Interviewer: The target is the bacterial sulfur carrier protein ThiS: MSFDVATGTIAVRVNGEAREVPAGSTVADLARILDLPDAGVAIAVDDDVVPAARWAKVSLRADAQVDVLTAVQGG

The starting antibody Fv, numbered sequentially along its heavy (HC) and light (LC) chains, is: VH: QVQLVQSEAEVKKPGSSVKVSCKASGGTSDYYEISWVRQAPGQGLEWMGGIISDSGIANYAQKFQGRVTITADKSTSTAYMELSSLRSEDTAVYYCARRDFNYYDERSRSFQYWGQGTLVTVSS VL: DIQMTQSPSSLSASVGDRVTITCRASQSIKRRLNWYQQKPGKAPKLLIYAASNLESGVPSRFSGSGSGTDFTLTISSLQPEDFATYYCQQFFRLRATFGQGTKVEIK

Co-folded model of the target and the binder:
């Protein structure tokens, strides 16, 4: 029996549900993991909307609150 | 300085719709949300929803889901709130309010700028 | 949605009094609470953000405190221009909720 200690991951919440991502993940990395479309999407981190031009520059922290809005889902 | 100027007061019949406008001026306005907050006579403030200026994506309070539509026209810097199937209890002053996004700034979760309000009266 | 309960609903006080208004959230909102002042016929005005930070231009007699579920707005020495209704407001997951308001009347 082997134990793998999870290293290099953090937990965030995406639309209220817990999700593990690699430590150091950016908003751009999360958008790729979630397979989000290129348009009609807004992403907020702790209620502060991050424009798409900034997704690659904004790193996620453990326990970040992420909300993903789409034109279909957000109205 | 950011200013929000709203359309004039309206009188509406039950069952009809109203569309209130909110024109933003004076800001550098890269990334912000316009929210709509109403206040019935003698009552408190009630958040209805908001729209993200850049993407045009709207978010609604559960109470108003299905009756309210929030839109924006980037070319005129104007946001709109339309409320359908009006009832007498929808008589209220409707405010627009703005919050600017500023990465991890706690002030971003507050409404810093407010319109003057638009009175909508629903009477038979 | 998170419910916000203010107390009291109204109060009367004299100029110079210390006034305390409380706000309780139905679940923890950390420090994600704002206070607004609204004078009759006017739009609300931001006073305090993130529980305790004064907005620019707000007199220092106003202060806010609290975290989690219990929050307080204090006016250390009430002035005639402080006649108004005060609202707490939380913002979580792109949704806002206001308390029902506290009307402060000056004798």
């Amino acid at each position: 029996m082997s134990f793998d200690v999870a290293t290099g991951t953090i937990a965030v919440r995406v639309n209220g549900e817990a999700r593990e991502v690699p430590a150091g993940s950016t908003v751009a990395d999360l958008a790729r993991i979630l397979d989000l479309p290129d348009a009609g999407v807004a992403i907020a981190v702790d209620d502060d909307v991050v424009p798409a031009a900034r997704w690659a520059k904004v790193s996620l922290r453990a326990d970040a609150q992420v909300d993903v809005l789409t034109a279909v889902q957000g109205g | 300085q950011v200013q929000l100027v709203q359309s004039e007061a309206e009188v509406k019949k039950p069952g009809s719709s109203v569309k209130v406008s909110c024109k933003a001026s004076g800001g550098t306005s890269d990334y912000y949300e316009i929210s709509w907050v109403r206040q019935a006579p003698g009552q408190g403030l009630e958040w209805m929803g908001g729209i993200i200026s850049d993407s045009g994506i709207a978010n609604y309070a559960q109470k108003f889901q299905g009756r309210v539509t929030i839109t924006a026209d980037k070319s005129t810097s104007t946001a709109y709130m339309e409320l359908s199937s009006l009832r007498s209890e929808d008589t209220a002053v409707y405010y627009c309010a703005r919050r600017d996004f500023n990465y991890y700034d706690e002030r971003s979760r507050s409404f810093q700028y407010w319109g003057q309000g638009t009175l909508v009266t629903v009477s038979s | 949605d998170i419910q916000m309960t203010q107390s009291p609903s109204s109060l009367s006080a004299s100029v110079g009094d210390r006034v305390t208004i409380t706000c309780r959230a139905s679940q923890s909102i950390k420090r994600r609470l704002n206070w607004y002042q609204q004078k009759p016929g006017k739009a609300p005005k931001l006073l305090i953000y993130a529980a305790s930070n004064l907005e620019s231009g707000v007199p220092s007699r106003f202060s806010g405190s609290g975290s989690g579920t219990d929050f307080t707005l204090t006016i250390s020495s009430l002035q005639p221009e402080d006649f108004a209704t005060y609202y707490c407001q939380q913002f979580f997951r792109l949704r806002a909720t206001f308390g029902q308001g506290t009307k402060v009347e000056i004798k």

Designer: All structures and binding outcomes here are computed predictions, not measurements.

Interviewer: What does LC L94V do?

Designer: It ranks far lower than the start. LC Leu94, in CDR-L3, rests against the target's Ala44, Asp47 and Leu69, and its backbone hydrogen-bonds to Asp47. With valine, no reliable complex is predicted. A shorter side chain that branches beside the backbone may fit this patch poorly.

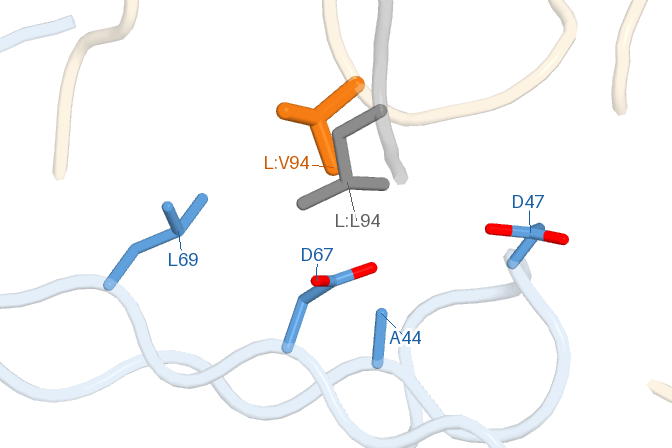
LC L94V near the target's Ala44, Asp47, Asp67 and Leu69, with the old side chain gray, the new one orange and target residues blue. These views use one predicted model apiece and draw its polar contacts as dashes; the text follows the consensus of the predictions, so the two can differ.

Interviewer: And HC S108N?

Designer: It scores about the same, so it is not kept. In CDR-H3, the serine only grazes the target's Asp48, whereas asparagine hydrogen-bonds to it. HC Asn59 also picks up target Leu69, but HC Phe101 loses Asp48, and these shifts may cancel.

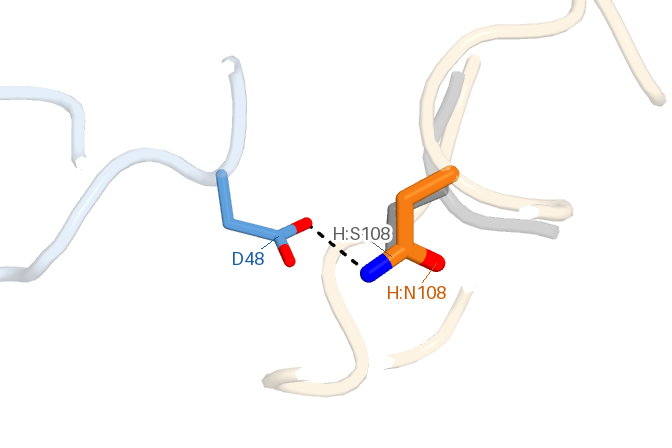
HC S108N beside the target's Asp48.

Interviewer: What about HC R99G + LC F91I + LC F92I?

Designer: That ranks far lower, with no dependable pose. HC Arg99 hydrogen-bonds to the backbone of target Asp47, LC Phe91 lies against that residue, and LC Phe92 meets target Gln65. Losing support around Asp47 could matter, but the changes cannot be separated.

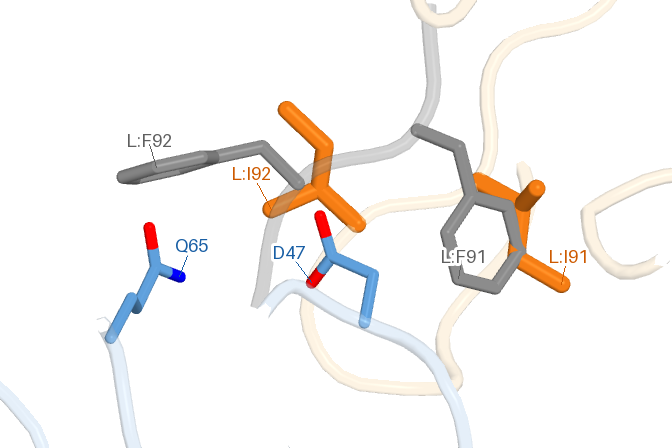
LC F92I and LC F91I with the target's Asp47 and Gln65.

Interviewer: How does LC L94I fare?

Designer: It scores far below the start, and the binding mode is uncertain. Isoleucine matches leucine in size but branches early, like valine. This suggests that shape matters against the target's Ala44 and Leu69, and hydrophobicity alone is insufficient.

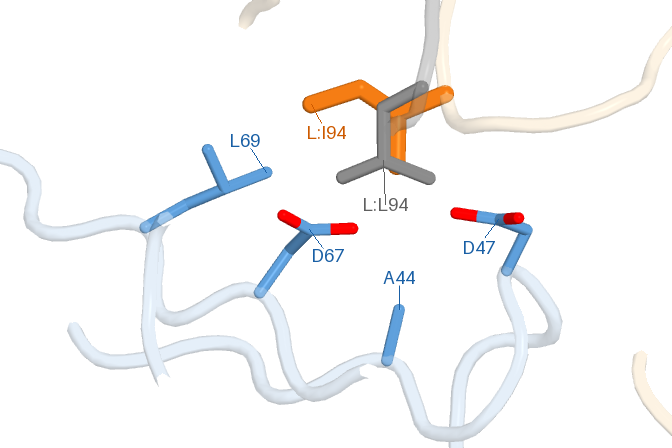
LC L94I among the target's Ala44, Asp47, Asp67 and Leu69.

Interviewer: What happens with HC Y31E?

Designer: Predicted affinity is lower. This CDR-H1 position keeps its contact with target Pro51 and gains a salt bridge to Arg54, while HC Phe101 loses target Asp48. Perhaps the charge pair does not repay the cost of stripping water from glutamate.

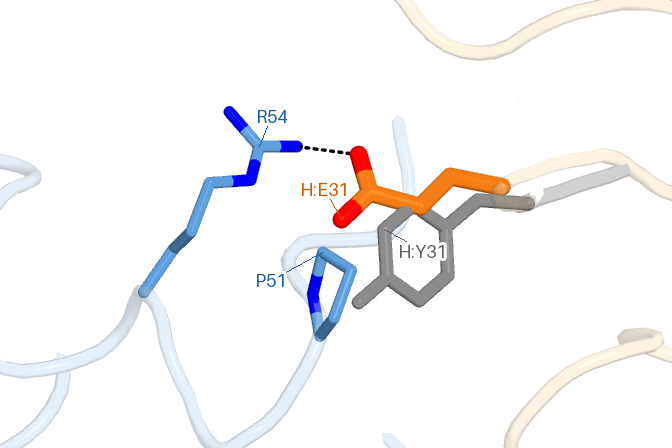
HC Y31E with the target's Pro51 and Arg54.

Interviewer: And HC I57M + HC R109K + LC F91K + LC L94H?

Designer: The variant ranks far lower and has no convincing pose. HC Ile57, in CDR-H2, covers the target's Gly40, Val41, Ala42, Leu69 and Thr70. HC Arg109 hydrogen-bonds to the backbone of target Asp46, and it and both LC residues touch Asp47. Hydrophobic and polar contacts are altered together, so no single cause stands out.

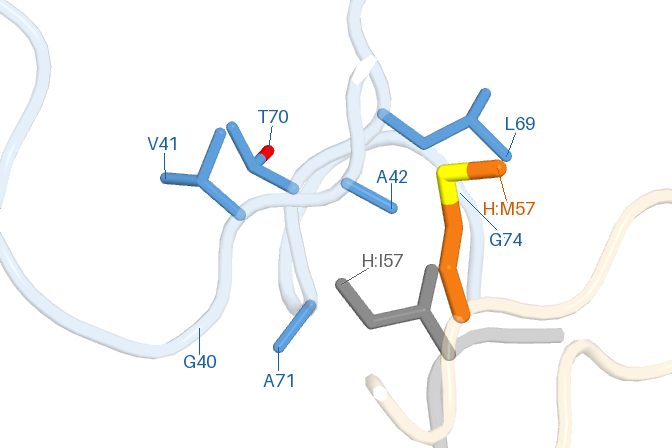
HC I57M, laid onto the earlier pose, near the target's Gly40, Val41, Ala42, Leu69 and Thr70.

Interviewer: Where does HC A58H + HC R99H + HC R109H + LC R93G land?

Designer: Far below the start, without a trustworthy complex. HC Ala58 has no lasting contact, but the HC arginines hold the target backbone at Asp46 and Asp47. LC Arg93 forms a salt bridge with target Asp67 and hydrogen-bonds to the Asn15 backbone. Removing positive charge opposite this acidic surface is a plausible cause.

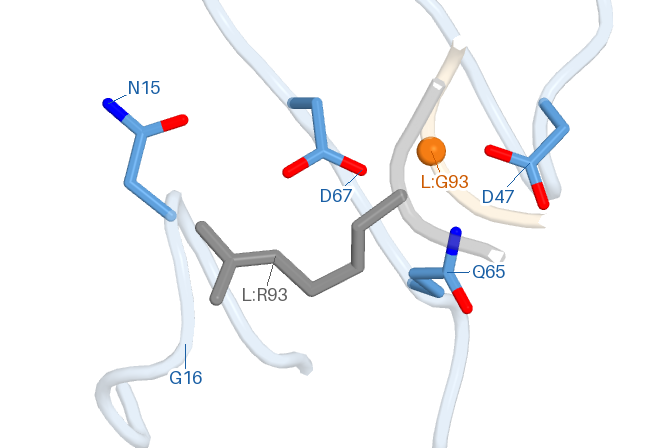
LC R93G, laid onto the earlier pose, near the target's Asn15, Asp47, Gln65 and Asp67.

Interviewer: What does LC F92S do?

Designer: It ranks higher and becomes the working design. The phenylalanine leans on target Gln65, while serine merely brushes Asp47. HC Arg109 gains a salt bridge to target Asp47 as LC Arg32 loses its bridges to Asp46 and Asp47, and HC Tyr103 trades a hydrogen bond with target Asp48 for one with the Val49 backbone. The smaller residue may let the loops settle differently.

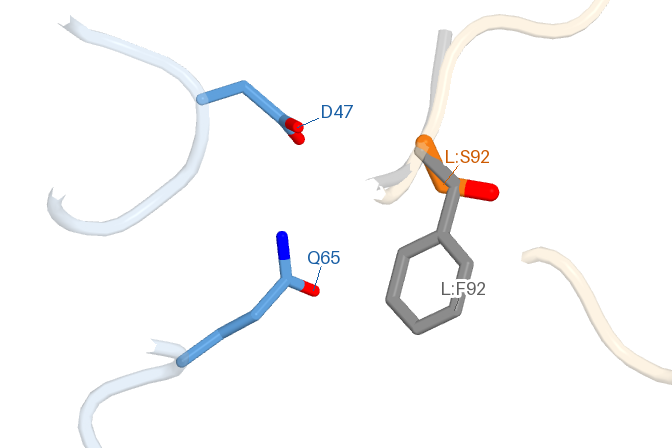
LC F92S with the target's Asp47 and Gln65.

Interviewer: And HC Y104G?

Designer: It scores level with the working design and is not kept. Tyrosine's contact with target Arg61 gives way to a hydrogen bond from the glycine backbone to Asp48. HC Asp54 gains a bond to the target backbone, while HC Arg99 and HC Tyr103 lose theirs, in what looks like an even trade.

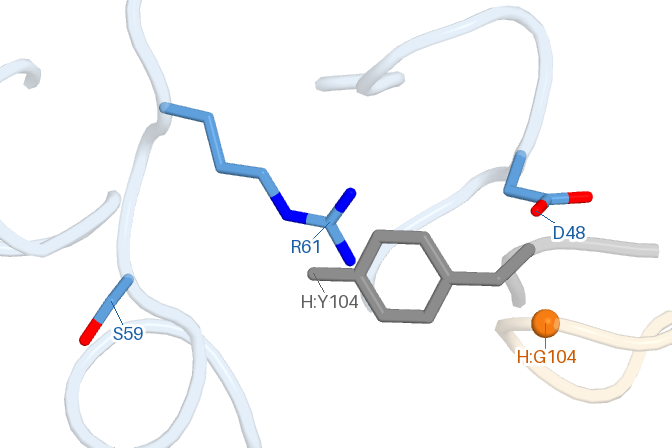
HC Y104G near the target's Asp48, Ser59 and Arg61.

Interviewer: How about HC Y31H + HC S55F + HC I57L + HC F101L?

Designer: Predicted affinity is far lower. HC Phe55 presses on target Ala42 and HC Leu57 still covers its patch, but HC His31 leaves target Pro51 and HC Leu101 keeps Val49 without Asp48. HC Arg99 and HC Tyr103 also lose their bonds to the target backbone. Added bulk in CDR-H2 may displace the other loops.

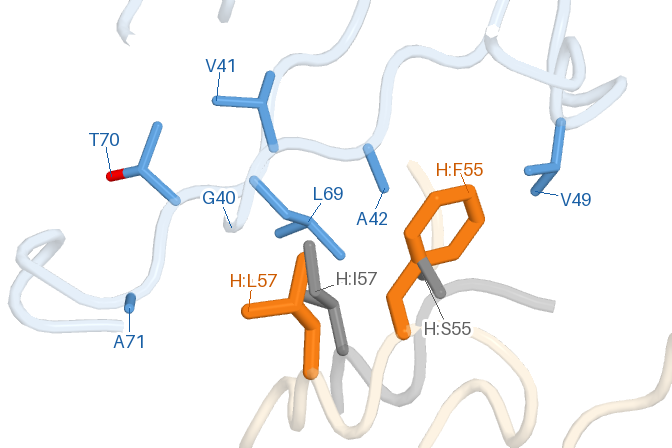
HC I57L and HC S55F near the target's Val41, Ala42, Val49 and Leu69.

Interviewer: What comes of HC I52A + HC I57V + HC Y103F + HC Y104F?

Designer: It scores far below the working design. Shortening HC Ile52 loses target Val49, and HC Val57 no longer reaches Ala71. Without a hydroxyl, HC Phe103 cannot bond to the target's Val49 backbone, and HC Phe104 leaves Arg61. The weakened hold on Val49 is a reasonable suspect.

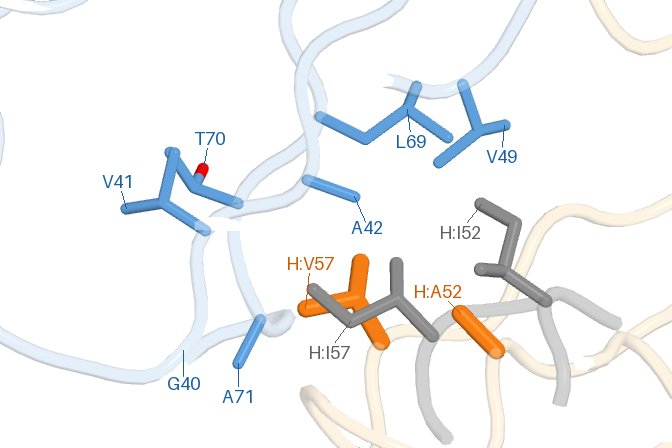
HC I57V and HC I52A near the target's Ala42, Val49, Leu69 and Ala71.

Interviewer: And HC Y31N + HC I52F + HC D54E + HC A58G?

Designer: This ranks higher, and the whole set enters the working design. HC Phe52 spans the target's Val49 and Leu69, where isoleucine reached only Val49. HC Asn31 keeps target Pro51 and hydrogen-bonds to the Val49 backbone. The longer HC Glu54 settles on Pro51 and bonds to the Ala52 backbone, while HC Gly58 stays out of contact. Fuller hydrophobic cover and new hydrogen bonds may both help.

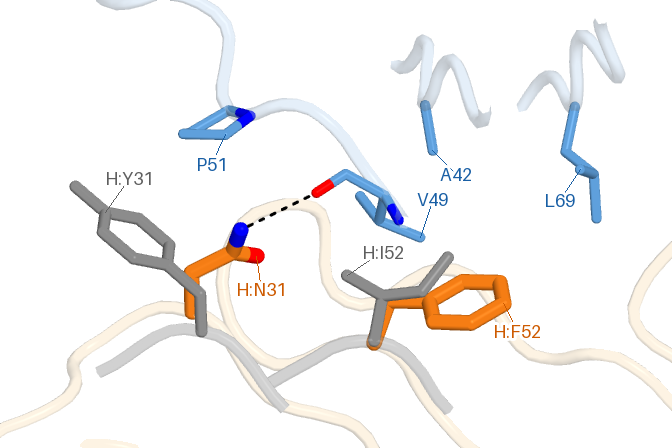
HC I52F and HC Y31N with the target's Ala42, Val49, Pro51 and Leu69.

Interviewer: What about HC F52K + HC S55R + HC F101Y + HC Y103R?

Designer: It ranks far lower, and no reliable pose emerges. HC Phe52 and HC Phe101 cover target Val49, HC Tyr103 lies against Val50 and Val58, and HC Ser55 skims Val41 and Ala42. These surfaces are nonpolar and probably accommodate charges poorly.

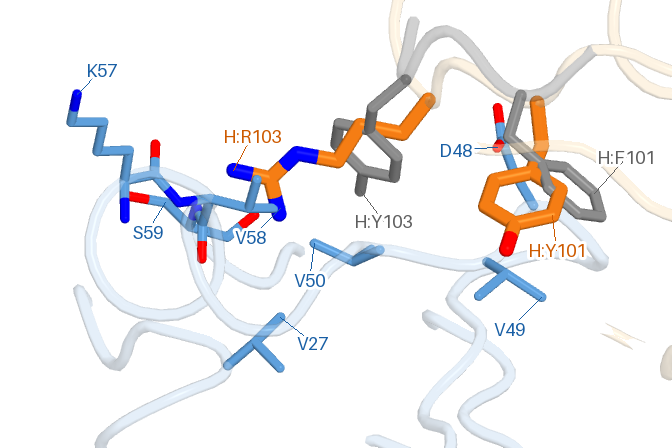
HC Y103R and HC F101Y, laid onto the earlier pose, near the target's Asp48, Val49, Val50 and Val58.

Interviewer: How does HC I57V + HC F101I + HC Y104G do?

Designer: It scores above the working design and replaces it. HC Val57 gives up target Ala42 and Ala71 but gains Gly40, HC Ile101 keeps Val49 without Asp48, and the HC Gly104 backbone bonds to Asp48. HC Arg109 and LC Arg32 gain bonds to the target backbone at Asp47 and Asp46 respectively, though HC Asn31 and HC Arg99 lose theirs. The glycine was neutral alone and the valine appeared in a lower-ranked set, so context seems to matter.

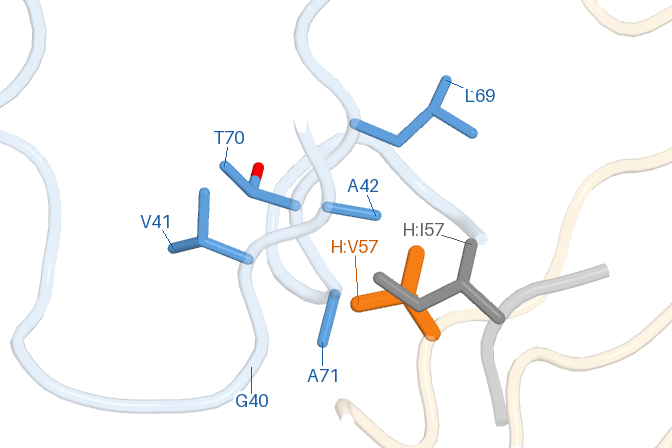
HC I57V near the target's Gly40, Val41, Ala42, Leu69 and Thr70.

Interviewer: And HC E54I + HC N59D + LC L94M?

Designer: Predicted affinity is far lower. HC Ile54 loses glutamate's hold on target Pro51 and Ala52, and HC Asp59 puts a charge against Leu69. LC Met94 reaches further, to target Val49 and Asp67, yet HC Arg109 and LC Arg32 lose their bonds to the target backbone. The extra packing apparently cannot compensate.

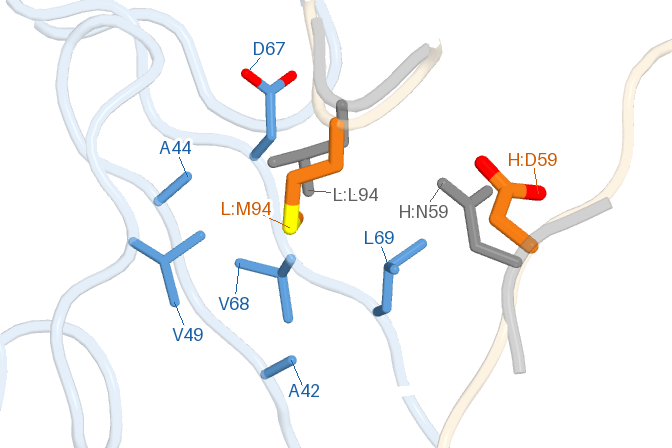
LC L94M and HC N59D near the target's Ala44, Val49, Asp67 and Leu69.

Interviewer: What does HC F52E do?

Designer: It scores far below the working design. The ring sits on the target's Ala42 and Val49, whereas glutamate finds no stable contact. HC Ser55 and HC Tyr103 also lose packing. This lone change suggests the position needs a hydrophobic side chain.

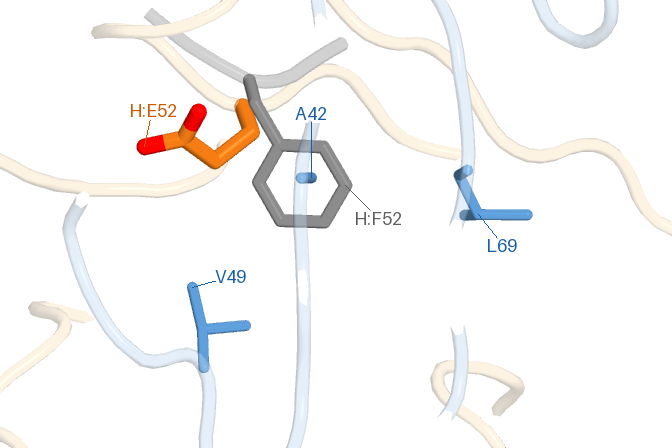
HC F52E with the target's Ala42, Val49 and Leu69.

Interviewer: How about HC N31R + HC S55T + HC V57G + HC I101L?

Designer: It ranks far lower. HC Arg31 meets target Pro51, and HC Thr55 and HC Leu101 keep their predecessors' contacts. But HC Gly57 only grazes the target around Leu69, and HC Glu54 loses its bond to Ala52. The space left by valine is a likely contributor.

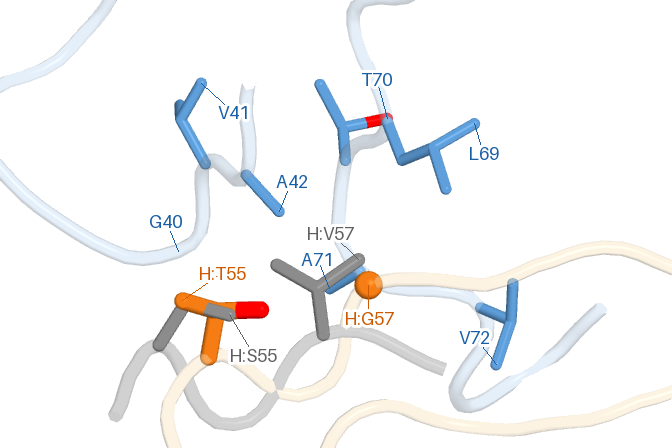
HC V57G and HC S55T near the target's Gly40, Val41, Leu69 and Thr70.

Interviewer: And HC F52W + HC V57F + HC R109N?

Designer: This scores far below the working design, with no credible pose. Larger rings may crowd the target's strands at Val41, Ala42 and Leu69, and asparagine lacks arginine's reach and charge for Asp46 and Asp47. Any of these could be responsible.

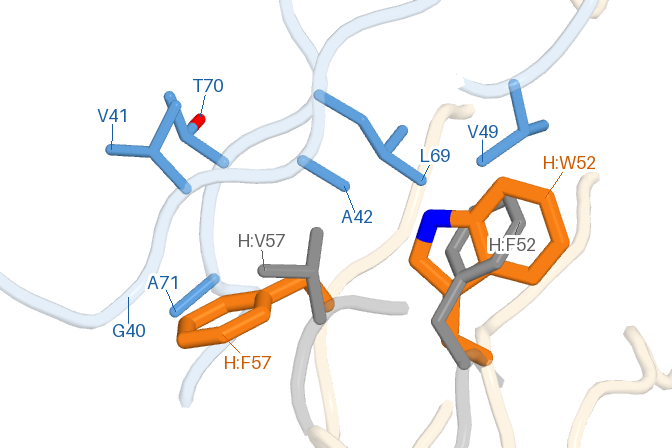
HC V57F and HC F52W near the target's Val41, Ala42, Val49 and Leu69.

Interviewer: Which design comes out best?

Designer: The one carrying LC F92S and HC Y31N + I52F + D54E + I57V + A58G + F101I + Y104G. It ranks far higher than the start, with a confidently predicted interface: VH: QVQLVQSEAEVKKPGSSVKVSCKASGGTSDNYEISWVRQAPGQGLEWMGGIFSESGVGNYAQKFQGRVTITADKSTSTAYMELSSLRSEDTAVYYCARRDINYGDERSRSFQYWGQGTLVTVSS VL: DIQMTQSPSSLSASVGDRVTITCRASQSIKRRLNWYQQKPGKAPKLLIYAASNLESGVPSRFSGSGSGTDFTLTISSLQPEDFATYYCQQFSRLRATFGQGTKVEIK

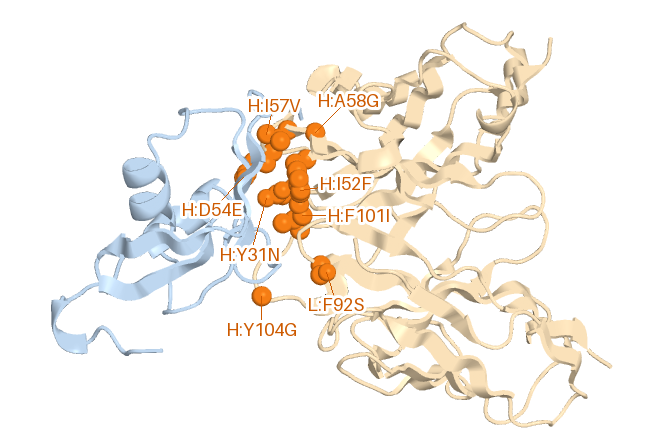
The final complex, with the target pale blue, the binder pale orange and side chains that differ from the start as orange spheres.

Interviewer: What does this target want from a binder?

Designer: The predictions favor closely fitted hydrophobic residues over the target's Val41, Ala42, Ala44, Val49 and Leu69: HC Phe52, HC Val57, HC Ile101 and LC Leu94. HC Tyr103 adds an aromatic ring against target Val50 and Val58.

For the target's Asp46, Asp47 and Asp67, they favor arginines at HC 109, LC 32 and LC 93. HC Glu54 bonds to the target's Ala52 backbone, HC Gly104 offers its own backbone to Asp48, and LC 92 does better as a small serine.

The clearest things to avoid are valine or isoleucine at LC 94 and glutamate at HC 52 or, less severely, HC 31. Combined changes also caution against replacing the interface arginines, or making HC 52 and HC 57 much larger or smaller. An added hydrogen bond or salt bridge alone does not ensure higher predicted affinity.